User: The target is a HicA family addiction module toxin from a Chloroflexota bacterium.

Target sequence: MLISEARAVAKRDNRVDAMRRNPSSVRFDDLCRLLEDHGFTMRPHSGGSHRVFRHPQLADNLSIPERRPAVRAVYVKKALRAIDAIEEE

Starting nanobody, numbered sequentially: QVQLQESGGGLVQPGGSLRLSCAASGSISSRNVMGWYRQTPGNQRELVATINSGGGTLYADSLKGRFTISRENAENTVYLQMNSLKPEDTAIYYCKYRDFITLTESTKYWGQGTQVTVSS

Predicted structure:
Amino acid sequence: MLISEARAVAKRDNRVDAMRRNPSSVRFDDLCRLLEDHGFTMRPHSGGSHRVFRHPQLADNLSIPERRPAVRAVYVKKALRAIDAIEEE
Amino acid sequence: QVQLQESGGGLVQPGGSLRLSCAASGSISSRNVMGWYRQTPGNQRELVATINSGGGTLYADSLKGRFTISRENAENTVYLQMNSLKPEDTAIYYCKYRDFITLTESTKYWGQGTQVTVSS
């Protein structure tokens, strides 16, 4: 097993597993950080309740409503599916 | 259905350049991502570069700066410009087309591959 494969294993993200287990308790800032760490770029704020993310391996934007104290679970699950759709090296 | 035709592979000396082309035909949608992957014997295919229909690009970290992906949407053709080629770039290069059904679900199509050999 080479160093590159070890890095791929180290890129497995415990936050993804934790959010899958408890999607109702995910803070918006934590989800944004997770998305950005997985290559998504958040678009400039347009004044609405949704924040828009882009990834070059997806054809469409991902839109997530900002909500406190936590993002609704359906949108957390949508974001995690978008991360799963990113093809790794 | 989508068909992919790669061209541009061949034998080149270290330090040389090649330009790969992949033309997509058939039921082409506006919601797609095209890319190049490469494979050496005994290994899995690895990402080289992708480009979405809006022009957003992604490169494998080790290849950034030497390889440039571009596309001509009117002809549904993607290109890979490969400069400063090294022997470790020797591989079969495959074009991939992803047709997105939803944000996250896609149908994948592969070309037959084109051989790139970098050797003295």

Expert: All structures and outcomes here come from a structural model and remain unverified predictions.

User: The first mutant carries p.Asn52Met and p.Lys108His. In CDR2, Asn52 hydrogen-bonds to the backbone of target Pro56 and Leu58; in CDR3, Lys108 forms a salt bridge with target Glu87. What happens?

Expert: Predicted affinity falls sharply, and no reliable pose emerges. Methionine cannot replace the amide's hydrogen bonds and histidine is mostly uncharged, so either could be responsible. The starting design remains the incumbent.

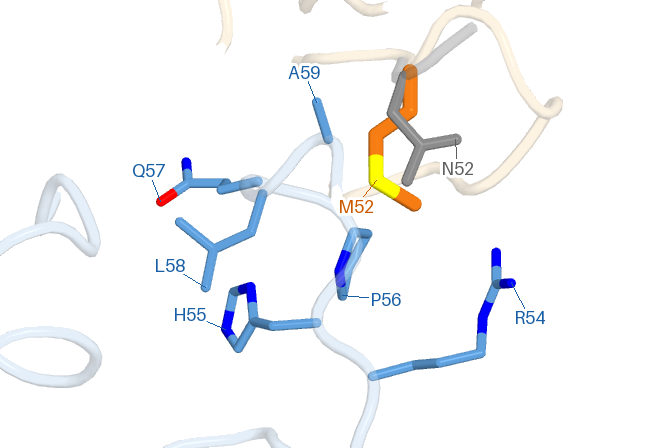
Binder p.Asn52Met overlaid on the incumbent's pose near target Pro56 and Leu58, with the old side chain gray, the new orange and target residues blue. Dashes in these pictures mark polar contacts in a single prediction; only those that persist from model to model count as bonds in the text.

User: What about p.Val33Ile, p.Gly56Ser and p.Lys108Gly? Val33 in CDR1 rests against target Gln57 and Leu58, Gly56 in CDR2 grazes target Pro56, and Lys108 pairs with target Glu87.

Expert: This is computed to be strongly unfavorable, with no dependable placement. Glycine removes a salt bridge, and isoleucine may crowd a snug site.

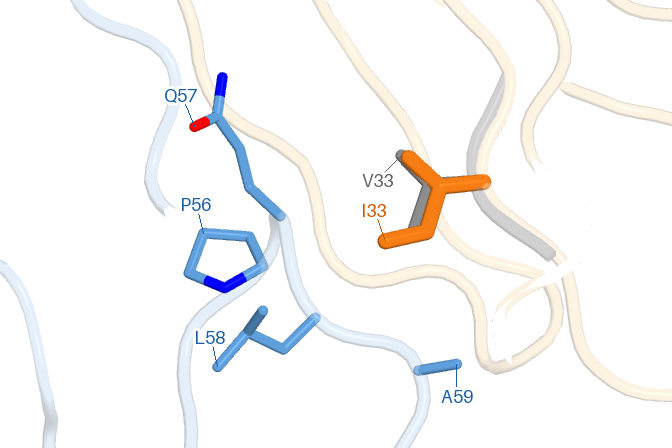
Binder p.Val33Ile overlaid on the incumbent's pose near target Gln57 and Leu58.

User: And p.Arg31Met with p.Lys96Asn? Arg31 in CDR1 and Lys96 in CDR3 form salt bridges with target Asp60 and Glu87, respectively.

Expert: Predicted affinity falls. Met31 only brushes target Ala59 and Asp60, and Asn96 makes no lasting contact. Losing both charge pairs is the likely cost.

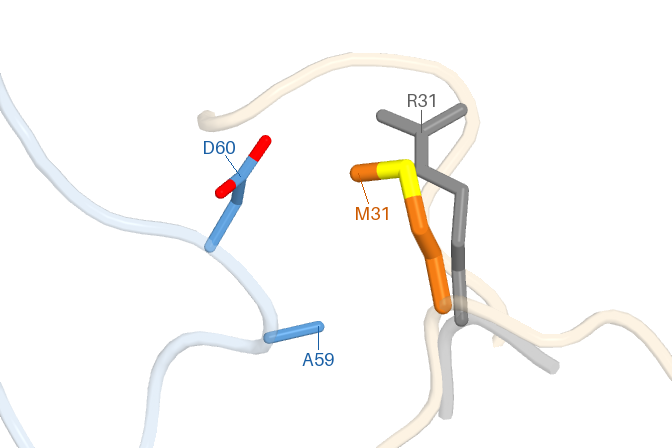
Binder p.Arg31Met beside target Ala59 and Asp60.

User: Take p.Arg31Tyr, p.Thr57Val and p.Leu58Gln. Arg31 pairs with target Asp60. In CDR2, Thr57 skims target Pro56, while Leu58 lies against target Pro56 and Gln57.

Expert: Predicted affinity falls steeply, and the pose becomes uncertain. The mutant gives up a positive charge and makes a hydrophobic contact polar, and both may matter.

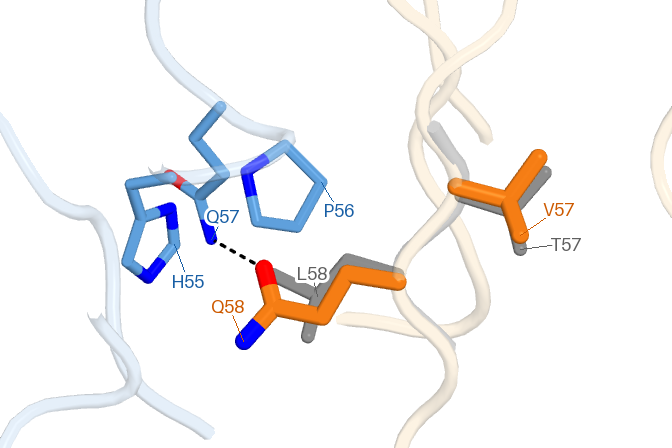
Binder p.Leu58Gln and p.Thr57Val near target His55, Pro56 and Gln57.

User: How do p.Gly56Arg, p.Leu103Ile and p.Lys108Arg fare? Gly56 grazes target Pro56, Leu103 in CDR3 contacts target Asp60, Leu62 and Lys78, and Lys108 pairs with target Glu87.

Expert: They are computed to be very unfavorable, leaving no trustworthy pose. Arg56 could be repelled by nearby target Arg54, and isoleucine's earlier branching may fit poorly at 103.

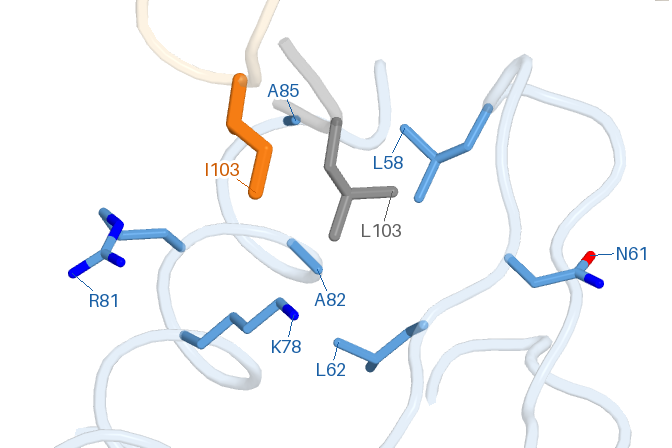
Binder p.Leu103Ile overlaid on the incumbent's pose near target Leu62 and Lys78.

User: What of p.Val33Leu with p.Lys108Gly? Val33 sits on target Gln57 and Leu58, and Lys108 pairs with target Glu87.

Expert: Predicted affinity again falls a long way, without a settled pose. Both mutants that enlarge Val33 also lose Lys108, so crowding and lost charge cannot be told apart.

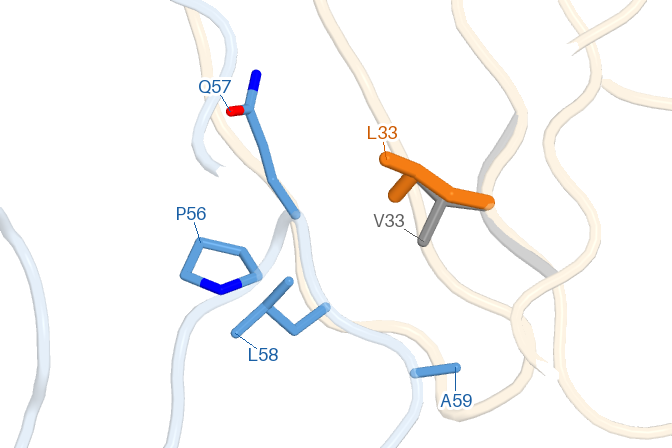
Binder p.Val33Leu overlaid on the incumbent's pose near target Gln57 and Leu58.

User: Consider p.Gly56Asp and p.Asp99Ser. Gly56 grazes target Pro56, and Asp99 in CDR3 has no regular contact.

Expert: Predicted affinity rises, and this mutant becomes the incumbent. Asp56 lies against target Arg54 and Pro56 and forms a salt bridge with the arginine. Binder Asn52 trades its backbone hydrogen bond from target Pro56 to His55. The new charge pair is the likeliest explanation, though Ser99, still out of contact, could help indirectly.

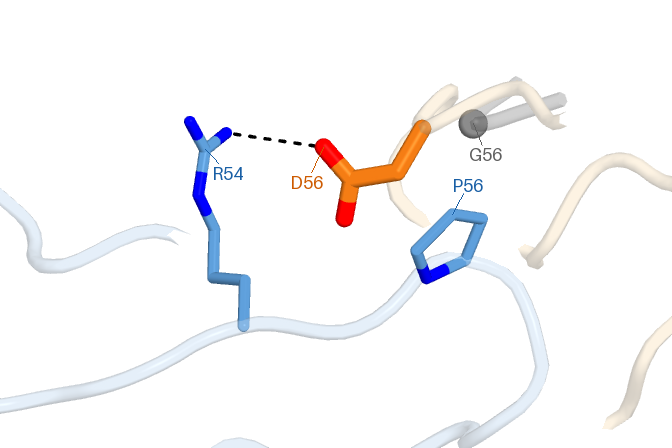
Binder p.Gly56Asp beside target Arg54 and Pro56.

User: What about p.Phe100Ile and p.Thr102Ser in CDR3? Phe100 covers target Leu58 and Ala59, and Thr102 just reaches target Asp60.

Expert: The pair is computed to be highly unfavorable, and the model cannot place it reliably. Isoleucine probably covers this hydrophobic patch less well than a broad ring, although serine may also loosen the loop.

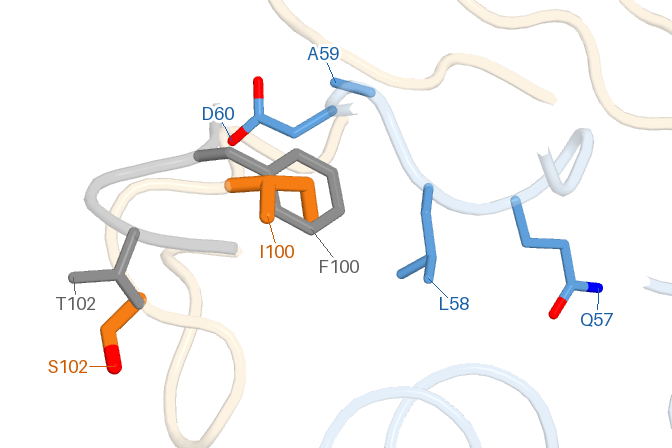
Binder p.Phe100Ile and p.Thr102Ser near target Leu58, Ala59 and Asp60.

User: And p.Arg98His with p.Leu103Phe? Arg98 in CDR3 hydrogen-bonds to the backbone of target Gln57 and pairs with target Glu87. Leu103 contacts target Asp60 and Lys78.

Expert: Predicted affinity falls. Phe103 spreads onto target Leu58, Leu62 and Ala82 as well, but His98 merely brushes target Glu89. Losing arginine's reach and charge probably outweighs any benefit from the ring.

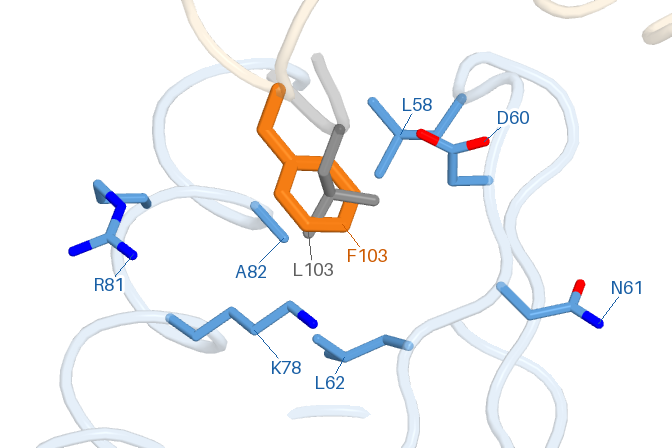
Binder p.Leu103Phe among target Leu58, Asp60, Leu62, Lys78 and Ala82.

User: How about p.Tyr59Phe and p.Leu103Tyr? Tyr59 in CDR2 has no stable contact, and Leu103 touches target Asp60 and Lys78.

Expert: This mutant is computed to be favorable and takes over as incumbent. Tyr103 keeps those contacts, adds target Ala82, and hydrogen-bonds to target Arg81 and the backbone of target Lys78. Binder Arg98 and Lys108 now pair with target Glu89. A ring with a polar tip seems to suit this partly polar helix face, though Phe59, which makes no steady contact, is not tested alone.

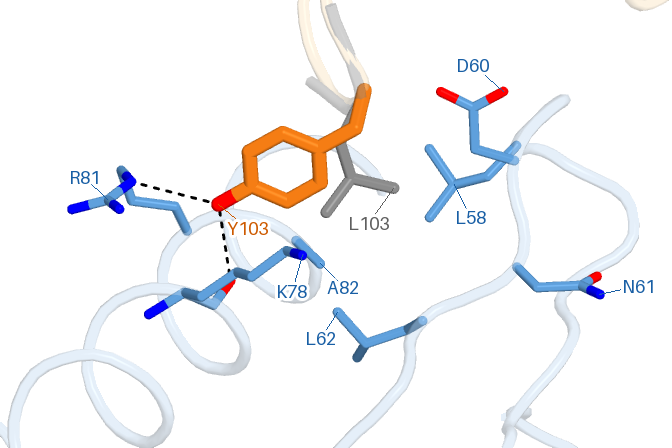
Binder p.Leu103Tyr near target Asp60, Lys78, Arg81 and Ala82.

User: Take p.Leu58Ile, p.Arg98Lys and p.Lys108Arg. Binder Leu58 contacts target Pro56 and Gln57. Arg98 and Lys108 pair with target Glu89, and Arg98 also bonds to the backbone of target Gln57.

Expert: Predicted affinity falls heavily. Both salt bridges and the hydrogen bond survive, while Ile58 loses target Gln57 and Lys98 fits less closely against target Glu89. These modest differences hardly explain so large a fall.

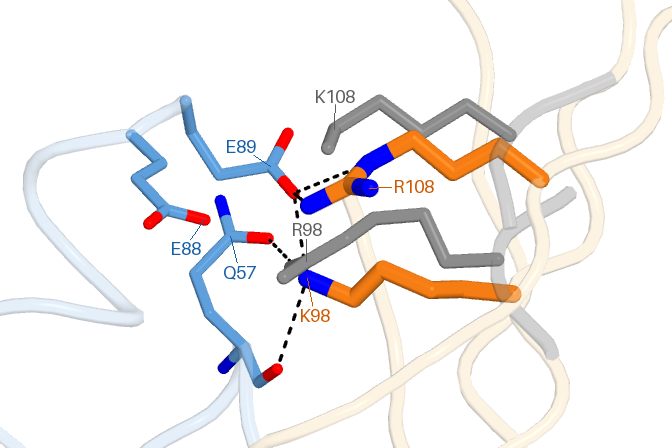
Binder p.Arg98Lys and p.Lys108Arg near target Gln57 and Glu89.

User: What of p.Arg31Lys, p.Asp56Gly and p.Tyr103Leu? Arg31 pairs with target Asp60, Asp56 pairs with target Arg54, and Tyr103 hydrogen-bonds to target Lys78 and Arg81.

Expert: The combination is computed to be unfavorable. Lys31 keeps its salt bridge, but Gly56 loses the one to target Arg54, and Leu103 cannot make tyrosine's hydrogen bonds. The two reversions are the likelier cause.

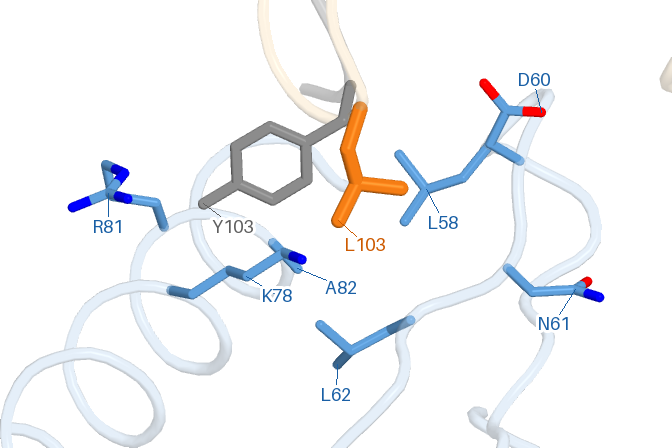
Binder p.Tyr103Leu near target Asp60, Leu62, Lys78 and Arg81.

User: And p.Thr50Lys with p.Asp56Asn? Thr50 in CDR2 lightly touches target Pro56 and Gln57, and Asp56 pairs with target Arg54.

Expert: Predicted affinity falls sharply, with no credible pose. Asparagine removes the charge, but so does glycine, which still permits a pose. That suggests the long, charged Lys50 adds a problem of its own.

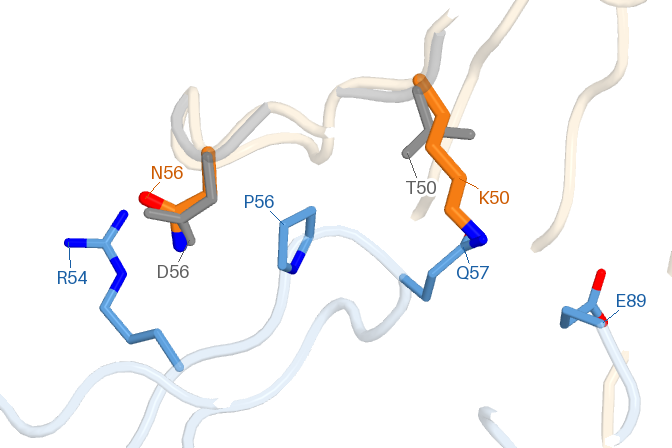
Binder p.Asp56Asn and p.Thr50Lys overlaid on the incumbent's pose near target Arg54, Pro56 and Gln57.

User: How do p.Arg31Asn, p.Tyr103Ile and p.Glu105Thr fare? Arg31 pairs with target Asp60, Tyr103 bonds to target Lys78 and Arg81, and Glu105 in CDR3 has no persistent contact.

Expert: They are computed to be strongly unfavorable. Asn31 only skims target Ala59 and Asp60, Ile103 leaves the helix for target Leu58 and Leu62, and Thr105 stays out of contact. Binder Arg98 also loses its bonds to target Gln57 and Glu89, so several polar anchors probably give way together.

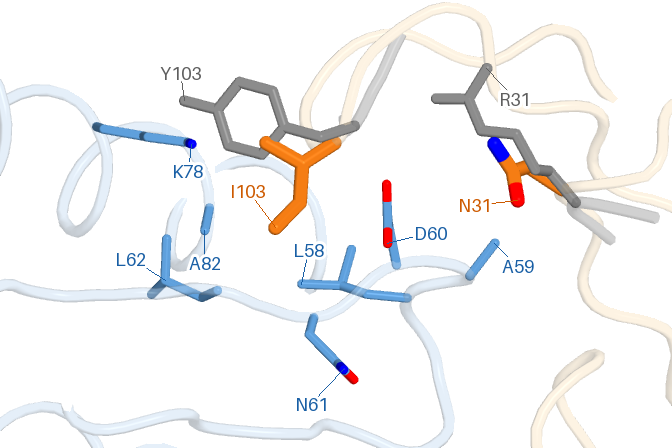
Binder p.Tyr103Ile and p.Arg31Asn near target Leu58, Ala59, Asp60 and Leu62.

User: Consider p.Thr50Val and p.Asp56Lys. Thr50 brushes target Pro56 and Gln57, and Asp56 pairs with target Arg54.

Expert: Predicted affinity falls steeply, and no pose is convincing. Lysine would put a positive charge beside target Arg54, plausibly turning attraction into repulsion.

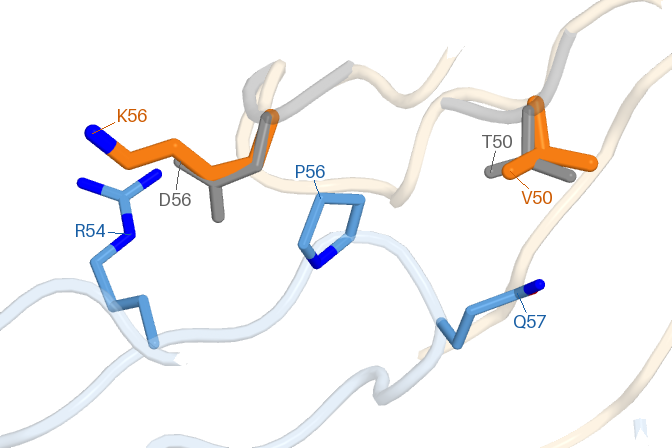
Binder p.Asp56Lys and p.Thr50Val overlaid on the incumbent's pose near target Arg54, Pro56 and Gln57.

User: What about p.Thr50Val, p.Thr104Val and p.Thr107Ile? Thr50 brushes target Pro56 and Gln57. In CDR3, Thr104 rests on target Ala82 and Ala85, and Thr107 has no regular contact.

Expert: Predicted affinity rises, making this the incumbent. Val50 sits more fully against target Pro56 and Gln57, Val104 keeps both alanines, and Ile107 remains out of contact. Binder Arg98 gains a hydrogen bond to target Gln57, while Tyr103 loses its bond to target Arg81. Valine replaces threonine's hydroxyl with a methyl, which probably suits proline and alanine surfaces, though no substitution is isolated. Val50's presence here also points to Lys56 as the previous mutant's problem.

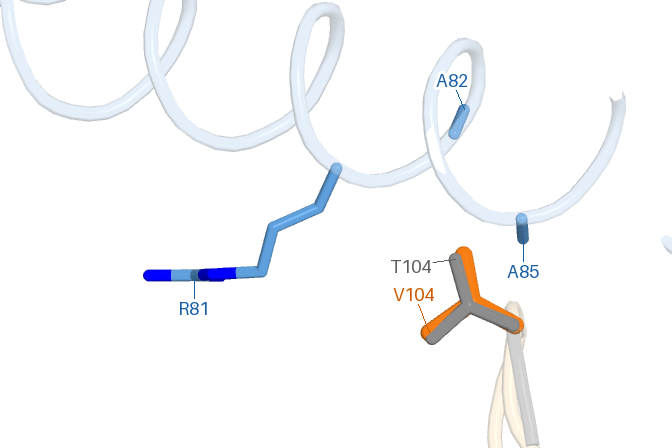
Binder p.Thr104Val beside target Arg81, Ala82 and Ala85.

User: And p.Val50Tyr with p.Asn52Arg? Val50 lies on target Pro56 and Gln57, and Asn52 bonds to the backbone of target His55 and Leu58.

Expert: This is computed to be very unfavorable. Tyr50 keeps valine's partners, and Arg52 hydrogen-bonds to target Asn61 and the backbone of target Leu58 and Ala59, but comes close to target Arg54. The pose shifts, and binder Arg98 loses target Glu89. Bulk and charge repulsion probably outweigh the new bonds.

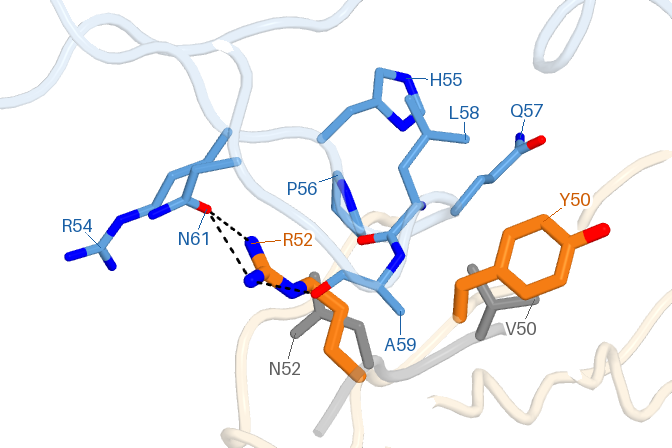
Binder p.Asn52Arg and p.Val50Tyr near target Arg54, Pro56, Gln57 and Asn61.

User: What of p.Ser53Tyr and p.Asp56Glu? Ser53 in CDR2 has no stable contact, and Asp56 touches target Pro56 and pairs with target Arg54.

Expert: Predicted affinity is essentially unchanged, so the incumbent stays. Glu56 preserves both interactions, and Tyr53 finds no steady partner. Charge seems to matter more than length at 56.

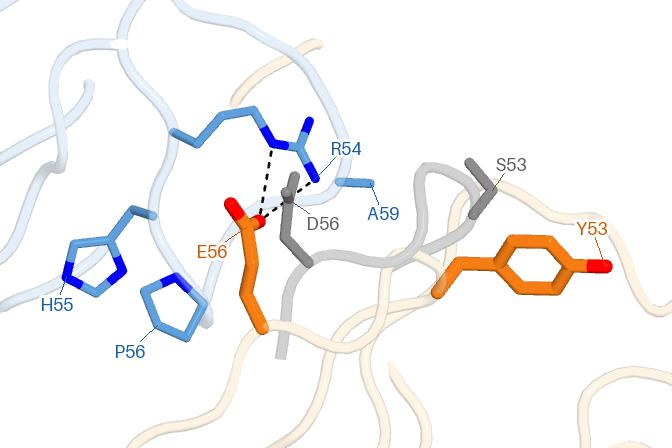
Binder p.Asp56Glu and p.Ser53Tyr near target Arg54 and Pro56.

User: Which design is best overall?

Expert: The incumbent, carrying p.Thr50Val, p.Gly56Asp, p.Tyr59Phe, p.Asp99Ser, p.Leu103Tyr, p.Thr104Val and p.Thr107Ile. Its predicted affinity is far above the starting design's, and its interface is modelled with confidence.

Final sequence: QVQLQESGGGLVQPGGSLRLSCAASGSISSRNVMGWYRQTPGNQRELVAVINSGGDTLFADSLKGRFTISRENAENTVYLQMNSLKPEDTAIYYCKYRSFITYVESIKYWGQGTQVTVSS

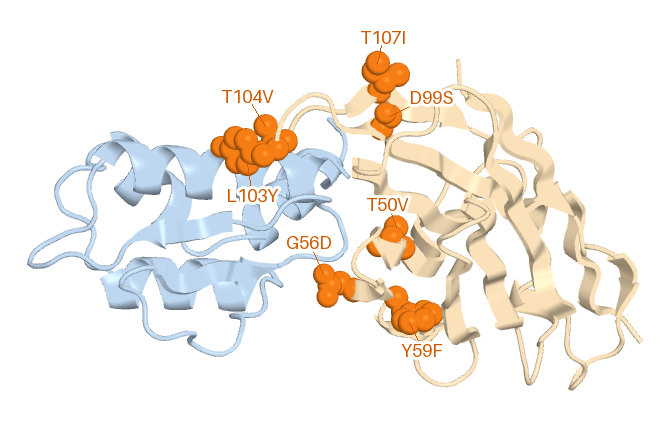
The final complex, with the target pale blue, the binder pale orange and side chains that differ from the start as orange spheres.

User: What does this target want from a binder?

Expert: The predictions favor matched charges around a closely fitted target loop, from His55 to Asp60. They favor an acid at binder 56 for target Arg54, a positive residue at binder 31 for target Asp60, and binder Lys96, Arg98 and Lys108 for the acidic target tail at Glu89.

Against the loop, they favor binder Val33, Val50, Leu58 and Phe100 for hydrophobic contact, with Asn52 bonding to the target backbone. Against the helix, they favor binder Tyr103 at target Lys78 and a small hydrophobic residue, Val104, over target Ala82 and Ala85.

They disfavor positive charge at binder 52 or 56, long or bulky side chains at 50, isoleucine at 100 or 103, and loss of the salt bridges. Even conservative swaps can accompany large predicted losses, and because every mutant combines substitutions, each of these preferences is an inference.